# Nanobody design against a bacterial lipocalin-like protein

A tryptophan sits on the strands that form this site, its broad ring surrounded by valines, leucines and small glycine and alanine residues. The target is a bacterial lipocalin-like domain-containing protein, and the binder was a 126-residue nanobody (VHH). All structures and binding outcomes here were computed, and none was tested experimentally.

Target sequence: MMKELAIVVAGWAVTMCAVAHAQNSKFNGSWKIVNAKSSWSDGNYPKNMSLAIDLVFTEEQLTYHSVNDTNKDKPASVSFTAGIGGKAFPLSGSPRYNQVTLKKISDNEFELLELKDGDVIVGALWMFSQDGKHLVRWGVGKSPEGKSKAYIEYFDRQ

Starting nanobody: QVQLVESGGGLVQPGGSLRLSCAASGSINSDSIFGWYRQAPGKQRELVAHIFGGNPINYADSVKGRFTISRDNAKNTVYLQMNSLKPEDTAVYYCNEIGFTRRSSVPTIRGFTTSWGQGTQVTVSS

Predicted structure:
């Protein structure tokens, strides 16, 4: 129908669909690591750790960007855009892994794997608080020698 | 898959103690993280403590100094010793395991597993 200009009605319907996407989008934003709550199993967690993460969820994917500037002279950045169905996608900025999988487990929980050429290097769970203000991630990573290291890292939303 | 069974919950007065056990069976390895989580009615499941390789790696602030996580590798059992219990500790307590699984030559997304127990009720009441 020409009067409906499906564009205008579709525009409002798109707005309604955007509200439906809000379930994951409540986790969108900037997140900062909380050193006092975070730890590594080897005892080497830096007291001055400075790590920030930016998250942009849609219904079907996450765009992720992190900056670790604990060493202000040599900041490290990691980026990816991944679907939430568990398929592998490219990851940039890491010498240890070049792919990521992200799988939505529940309304507030995700499984993340980081891979090098298909080999699993890190596996982790992410749990967001229902109010969208806190994130904890915990997991295990492998060294090149095959030794495992566990970690737990807390983030607060800015 | 790892199968987890919690036990040791019950009713206890404030200031009392309980020891929870999590018996693990199935394909277990030393590279797994075990954890205790709890969920009060109407609330989200929250972390209590994690252990890796026999060493605790994290405690929630609300339980530090009162709760101790430990592991008996010979029995494949993880414990949570809960002392100085408070009414706010009332919850269903769940054991959790995560870790890498060994797979043959092909890398897979299933190289990482997560298992949860059925839970055990802890009630702290006068």

Numbering runs sequentially along each chain, without an antibody scheme. In the starting model, that tryptophan, target W138, met binder Y37, H50 and I98. CDR1 and CDR2 lay around target S148 and A150, while CDR3 covered a hydrophobic stretch including target L113, V120, V122 and V140. Each design was built from the best design so far and compared with it.

## Design 1: G99F

The predicted binding verdict on G99F was that it worsened sharply. Binder G99, in CDR3, had only grazed target V140, and with phenylalanine there the model found no reliable pose. The ring may have lacked room, or the loop may have needed glycine's flexibility. G99 stayed.

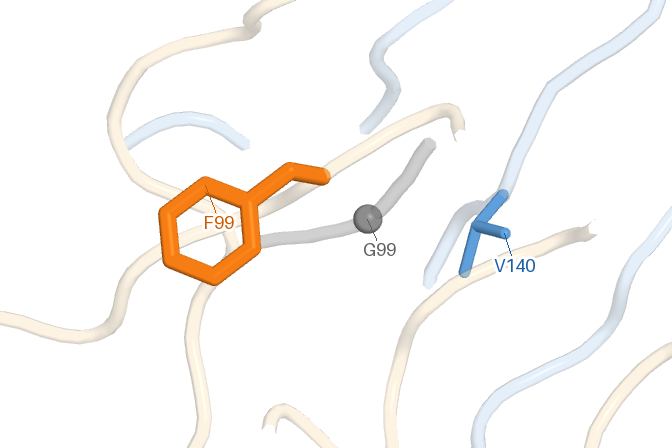
G99F near target V140, with the old side chain in gray, the new one in orange and target residues in blue. Only one of the repeated predictions is pictured each time, with dashes for its possible hydrogen bonds; the text goes by what most predictions agree on, which may be fewer bonds.

## Design 2: F100W

On a quick pass, F100W was predicted to hurt binding. Binder F100, in CDR3, had rested on target V120, V122 and V140 through K142. Tryptophan left the placement of the complex uncertain, possibly because its double ring was too bulky for this valine-lined patch. The change was dropped.

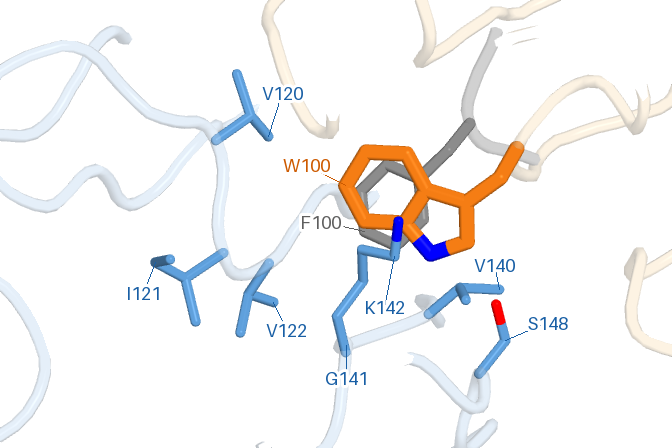
F100W among target V120, V122, V140, G141 and K142.

## Design 3: F52Y

Relative to the best design so far, F52Y seemed to disfavor the modelled complex. Binder F52, in CDR2, had covered target S41, S148 and A150. Tyrosine lost S148, suggesting that the added hydroxyl fitted poorly. A new salt bridge from binder D61 to target K37 evidently did not compensate, and F52 stayed.

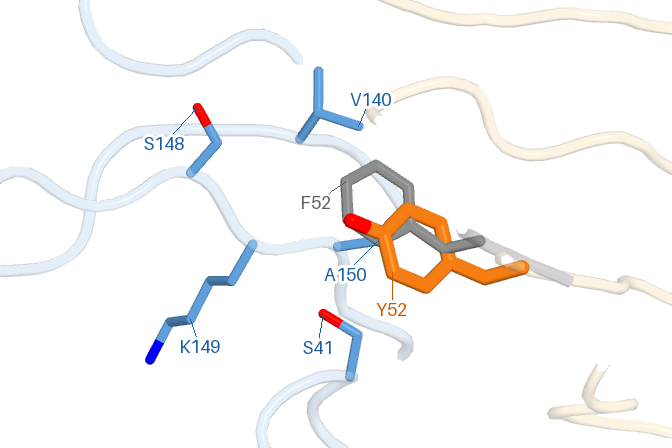
F52Y beside target S41, S148 and A150.

## Design 4: F52L + F100D + F112K

In summary, F52L + F100D + F112K was a large predicted setback. All three phenylalanines had touched the target, with binder F112 in CDR3 lying on target L113, G123 and A124. No dependable pose remained. Charges are costly to bury against nonpolar surfaces, which is a plausible cause, but the changes could not be separated. None was kept.

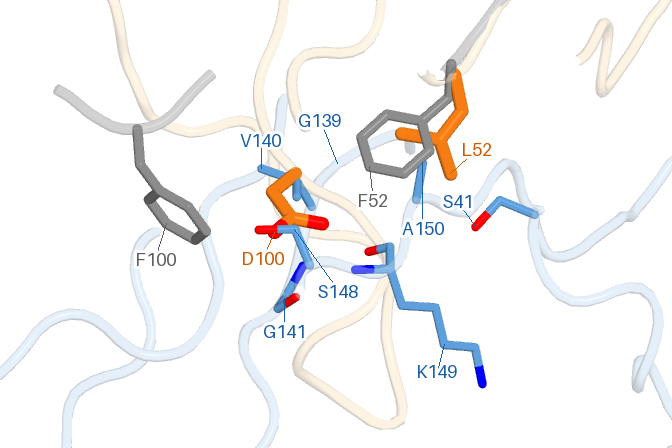
F100D and F52L laid onto the earlier pose, near target S41, V140, S148 and A150.

## Design 5: H50E + N58I + F112N

For H50E + N58I + F112N, the computed verdict was much weaker binding. In CDR2, binder H50 had leaned on target W138, and binder N58 had hydrogen-bonded to target Y154 and the K37 backbone. The variant could not be placed with confidence. Isoleucine cannot make those side-chain bonds, and the other changes put a charge or an amide beside hydrophobic residues, so any of them could have contributed. The set was discarded.

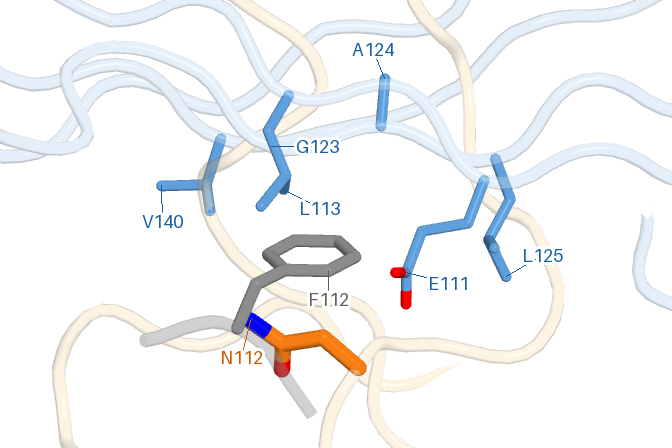
F112N laid onto the earlier pose, near target L113, G123, A124 and L125.

## Design 6: N58H

At first look, N58H seemed to help predicted binding. Histidine gave up asparagine's hydrogen bonds to target K37 and Y154, and lay against both target I152 and Y154. A flat ring apparently suited those side chains better than a small amide. This became the best design so far.

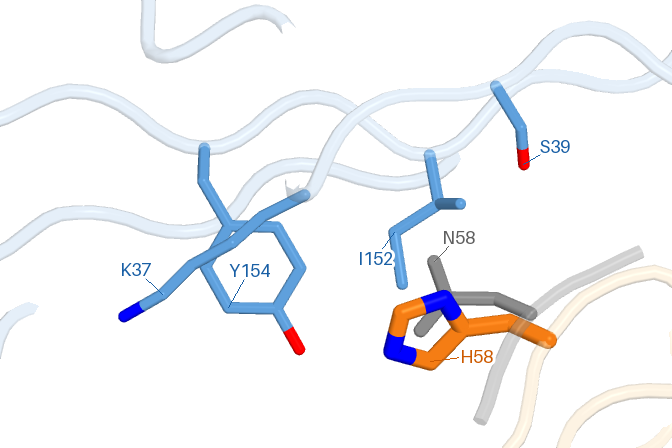
N58H with target K37, S39, I152 and Y154.

## Design 7: H50I + T108I

Against the best design so far, H50I + T108I was predicted to favor complex formation. Binder I50 kept the contact with target W138 and added I152, a reasonable match for a nonpolar side chain. In CDR3, T108 had skimmed target G118 through V120, while I108 had no consistent partner. Binder L47 also reached target W138, and binder R45 formed a salt bridge with target E109. Both changes were carried forward, with their separate effects unknown.

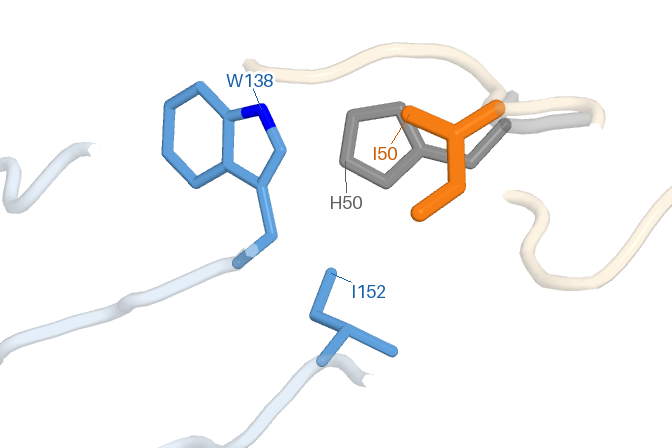
H50I beside target W138 and I152.

## Design 8: F112A

F112A amounted to a setback in the prediction. Binder F112 had covered target L113, V120, G123 and V140, whereas alanine only brushed target I105. Binder P107 and I109 found new contacts, but binder I33 lost target A150. A methyl group was probably too small to hold this part of CDR3 in place. F112 stayed.

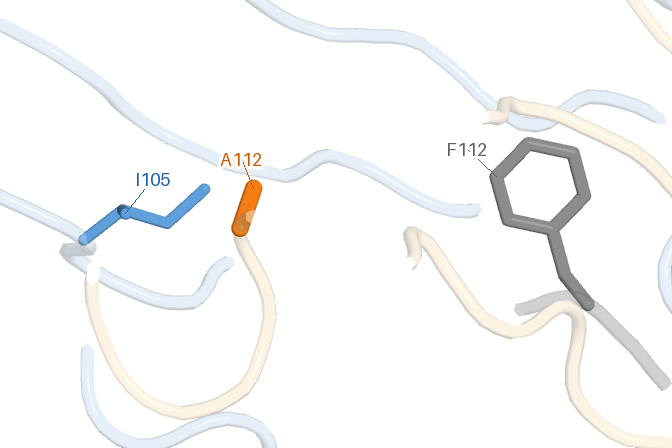
F112A near target I105, with the old binder laid onto the new pose.

## Design 9: I50H + I57F + F100I

The verdict on I50H + I57F + F100I was improved predicted binding. In CDR2, binder F57 kept the backbone hydrogen bond to target S39 and spread from target S41 onto W40, A150, Y151 and I152. Binder I100 sat on target V120, V122 and V140, letting go of I121, G141 and K142. The restored H50 touched target I152 but not W138.

Elsewhere, binder L47 gained target V136 and I152, and binder R102 paired with target D119. The wider reach of F57 was an appealing explanation, but no design isolated it. All three changes went forward.

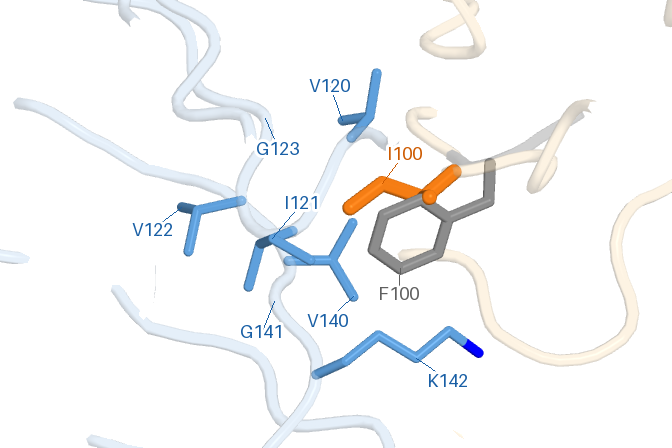
F100I among target V120, I121, V122 and V140.

## Design 10: R103L

A quick read of R103L suggested no real effect on predicted binding. Neither arginine nor leucine at this CDR3 position held a lasting target contact. The salt bridge from binder R102 to target D119 disappeared, as did some nearby packing, without an evident cost. R103 was retained.

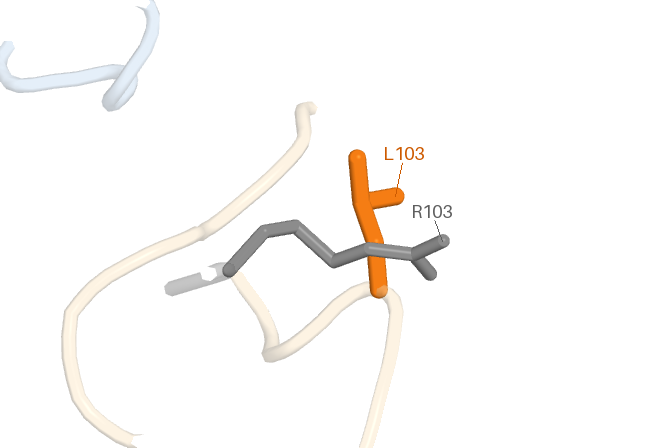
R103L with the old binder laid onto the new pose and no target residue close enough to draw.

## Design 11: I33V + I100W

Compared with the best design so far, I33V + I100W seemed to disfavor the computed complex. Binder I33, in CDR1, had sat on target G139 and A150, which the shorter valine scarcely reached. Binder W100 added target I121 and G141, but binder R110 lost target E111 and L113, and binder F112 lost target L125. As in design 2, tryptophan may have crowded the loop, though valine could share the blame. Neither was kept.

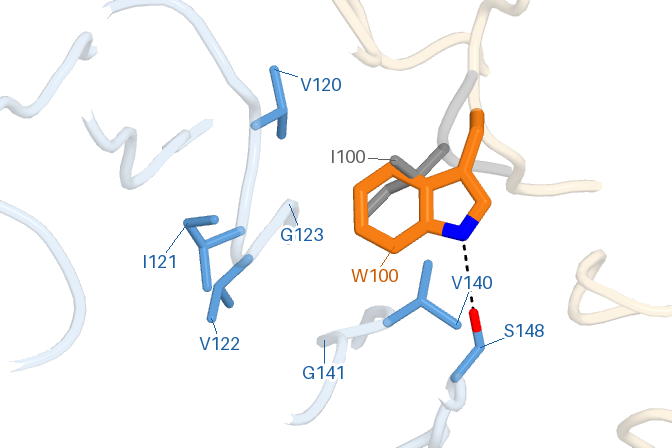
I100W among target V120, I121, V122, V140 and G141.

## Design 12: I33R + I98V + I100L

Overall, I33R + I98V + I100L was a major predicted setback. Binder I33 and I100 had occupied nonpolar patches, while I98 in CDR3 had only lightly touched target L125 and W138. No trustworthy pose emerged. A long, charged arginine beside target G139 and A150 was a likely problem, but the two milder changes were not tested alone. All were dropped.

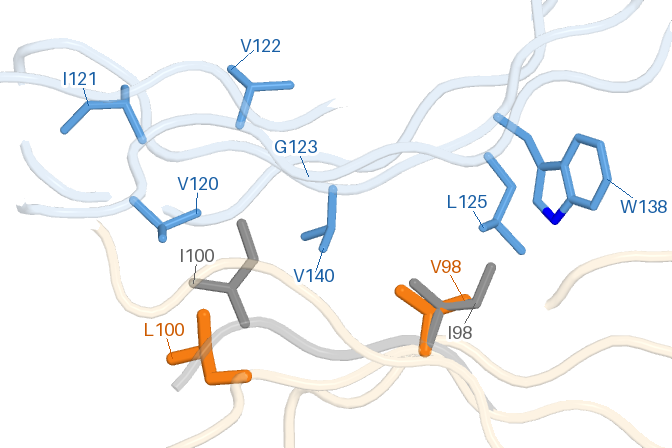
I100L and I98V laid onto the earlier pose, near target V120, V122, L125, W138 and V140.

## Design 13: I33V + H58I + F112W

The modelled verdict for I33V + H58I + F112W was that binding worsened greatly. Binder V33 traded target G139 for W138. Binder I58 kept target I152 but lost Y154, with which histidine had by then both packed and hydrogen-bonded. Binder W112 held only target L125 from the patch that phenylalanine had covered, and binder L47 lost target V136 and W138. The fit seemed to suffer in several places, and the set was rejected.

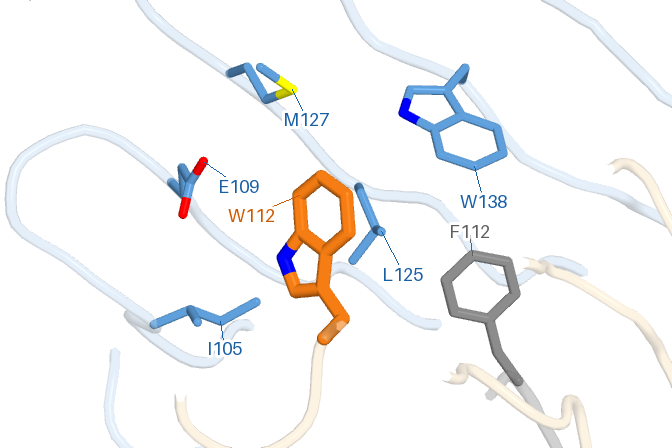
F112W near target I105, L125, M127 and W138, with the old binder laid onto the new pose.

## Design 14: F112L

On a first pass, F112L looked neutral for predicted binding. Leucine touched the same target residues as phenylalanine: E111, L113, G123, A124 and L125. This suggested that a well-sized hydrophobic group mattered more than aromaticity. Salt bridges from binder R102 and R110 were lost, along with an unfavorable approach of R110 to target K103. F112 remained.

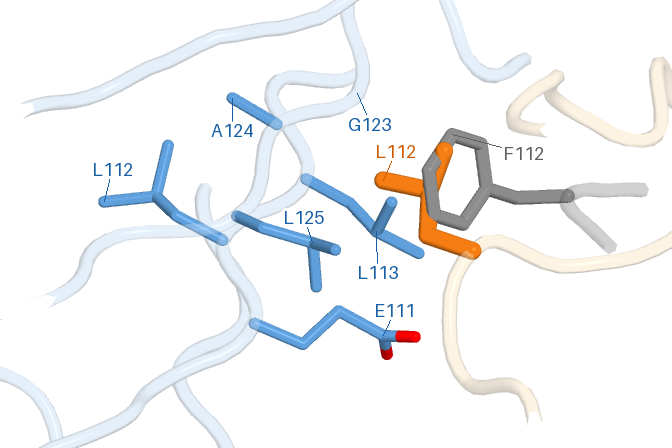
F112L against target E111, L113 and G123 through L125, with the old binder laid onto the new pose.

## Design 15: I33T + S104N + I108Y

Relative to the best design so far, I33T + S104N + I108Y was expected to disfavor complex formation. The pose shifted, with binder T33 moving from target G139 and A150 to W138, and binder F52 losing target V140. In CDR3, position 104 had no stable contact before or after, and position 108 stayed marginal. The smaller, more polar threonine may have loosened the fit, but it was not isolated. None was carried forward.

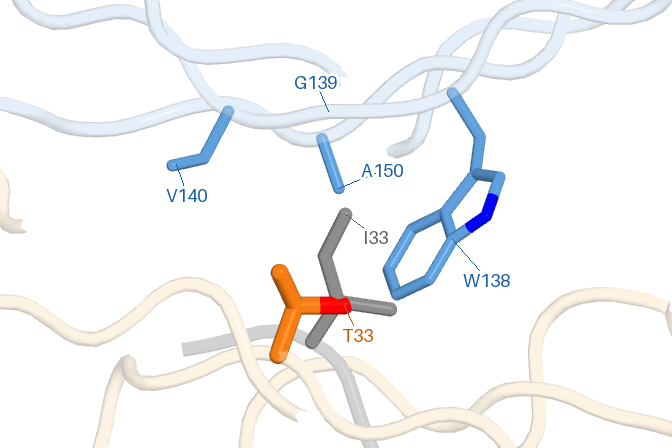
I33T near target W138, G139, V140 and A150.

## Design 16: F112Y

In sum, F112Y was a severe predicted setback. Tyrosine kept target E111, L113 and G123 but lost A124 and L125. Binder I33 also lost target G139, and the salt bridge from binder R110 to target E111 disappeared. Since leucine had been tolerated, the likely trouble was a hydroxyl that lacked room or a hydrogen-bond partner. The change was dropped.

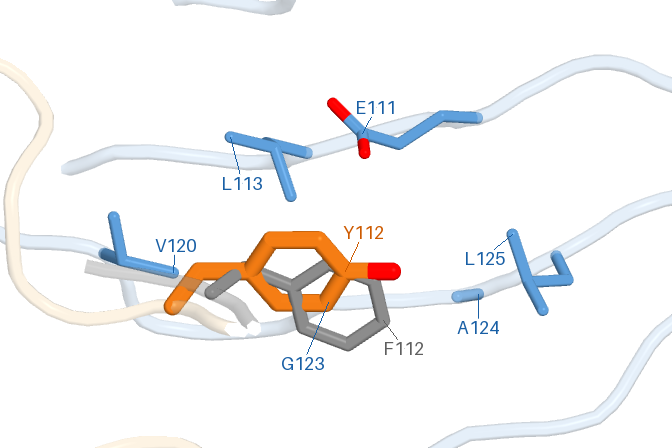
F112Y beside target E111, L113, G123, A124 and L125.

## The resulting nanobody

Design 9 was the best overall, with a confidently modelled interface and far better predicted binding than the start. It carried I57F + N58H + F100I + T108I, with position 50 back at histidine.

Final sequence: QVQLVESGGGLVQPGGSLRLSCAASGSINSDSIFGWYRQAPGKQRELVAHIFGGNPFHYADSVKGRFTISRDNAKNTVYLQMNSLKPEDTAVYYCNEIGITRRSSVPIIRGFTTSWGQGTQVTVSS

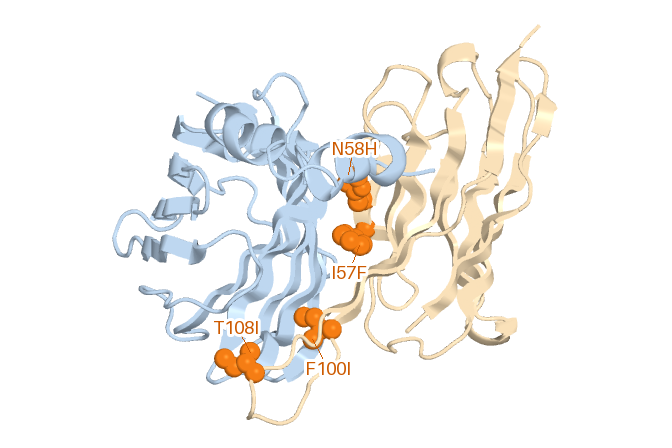
The final complex, with the target in pale blue, the binder in pale orange and side chains that differ from the start as orange spheres.

## What this target wants from a binder

The predictions favored closely fitted, mostly nonpolar side chains. In CDR3, that meant phenylalanine or leucine at binder 112, over target L113 and G123 through L125, and isoleucine or phenylalanine at binder 100, against the target valines.

In CDR2, they favored rings: binder F52 over target S148 and A150, F57 between target W40 and I152, and H58 against target I152 and Y154. H58 was the only predicted gain traced to a single change. Binder I33 suited target G139 and A150, although its replacements were only tried in combinations. Framework Y37 and L47 covered target W138, and binder D31 and Q44 supplied hydrogen bonds, but these four were never varied.

The predictions argued against phenylalanine at binder 99, tryptophan at 100, tyrosine at 52 or 112, and alanine at 112. Combinations that put charges on the nonpolar patches also fared badly. The CDR3 salt bridges could be lost with little predicted cost, so hydrophobic fit appeared to be the higher priority.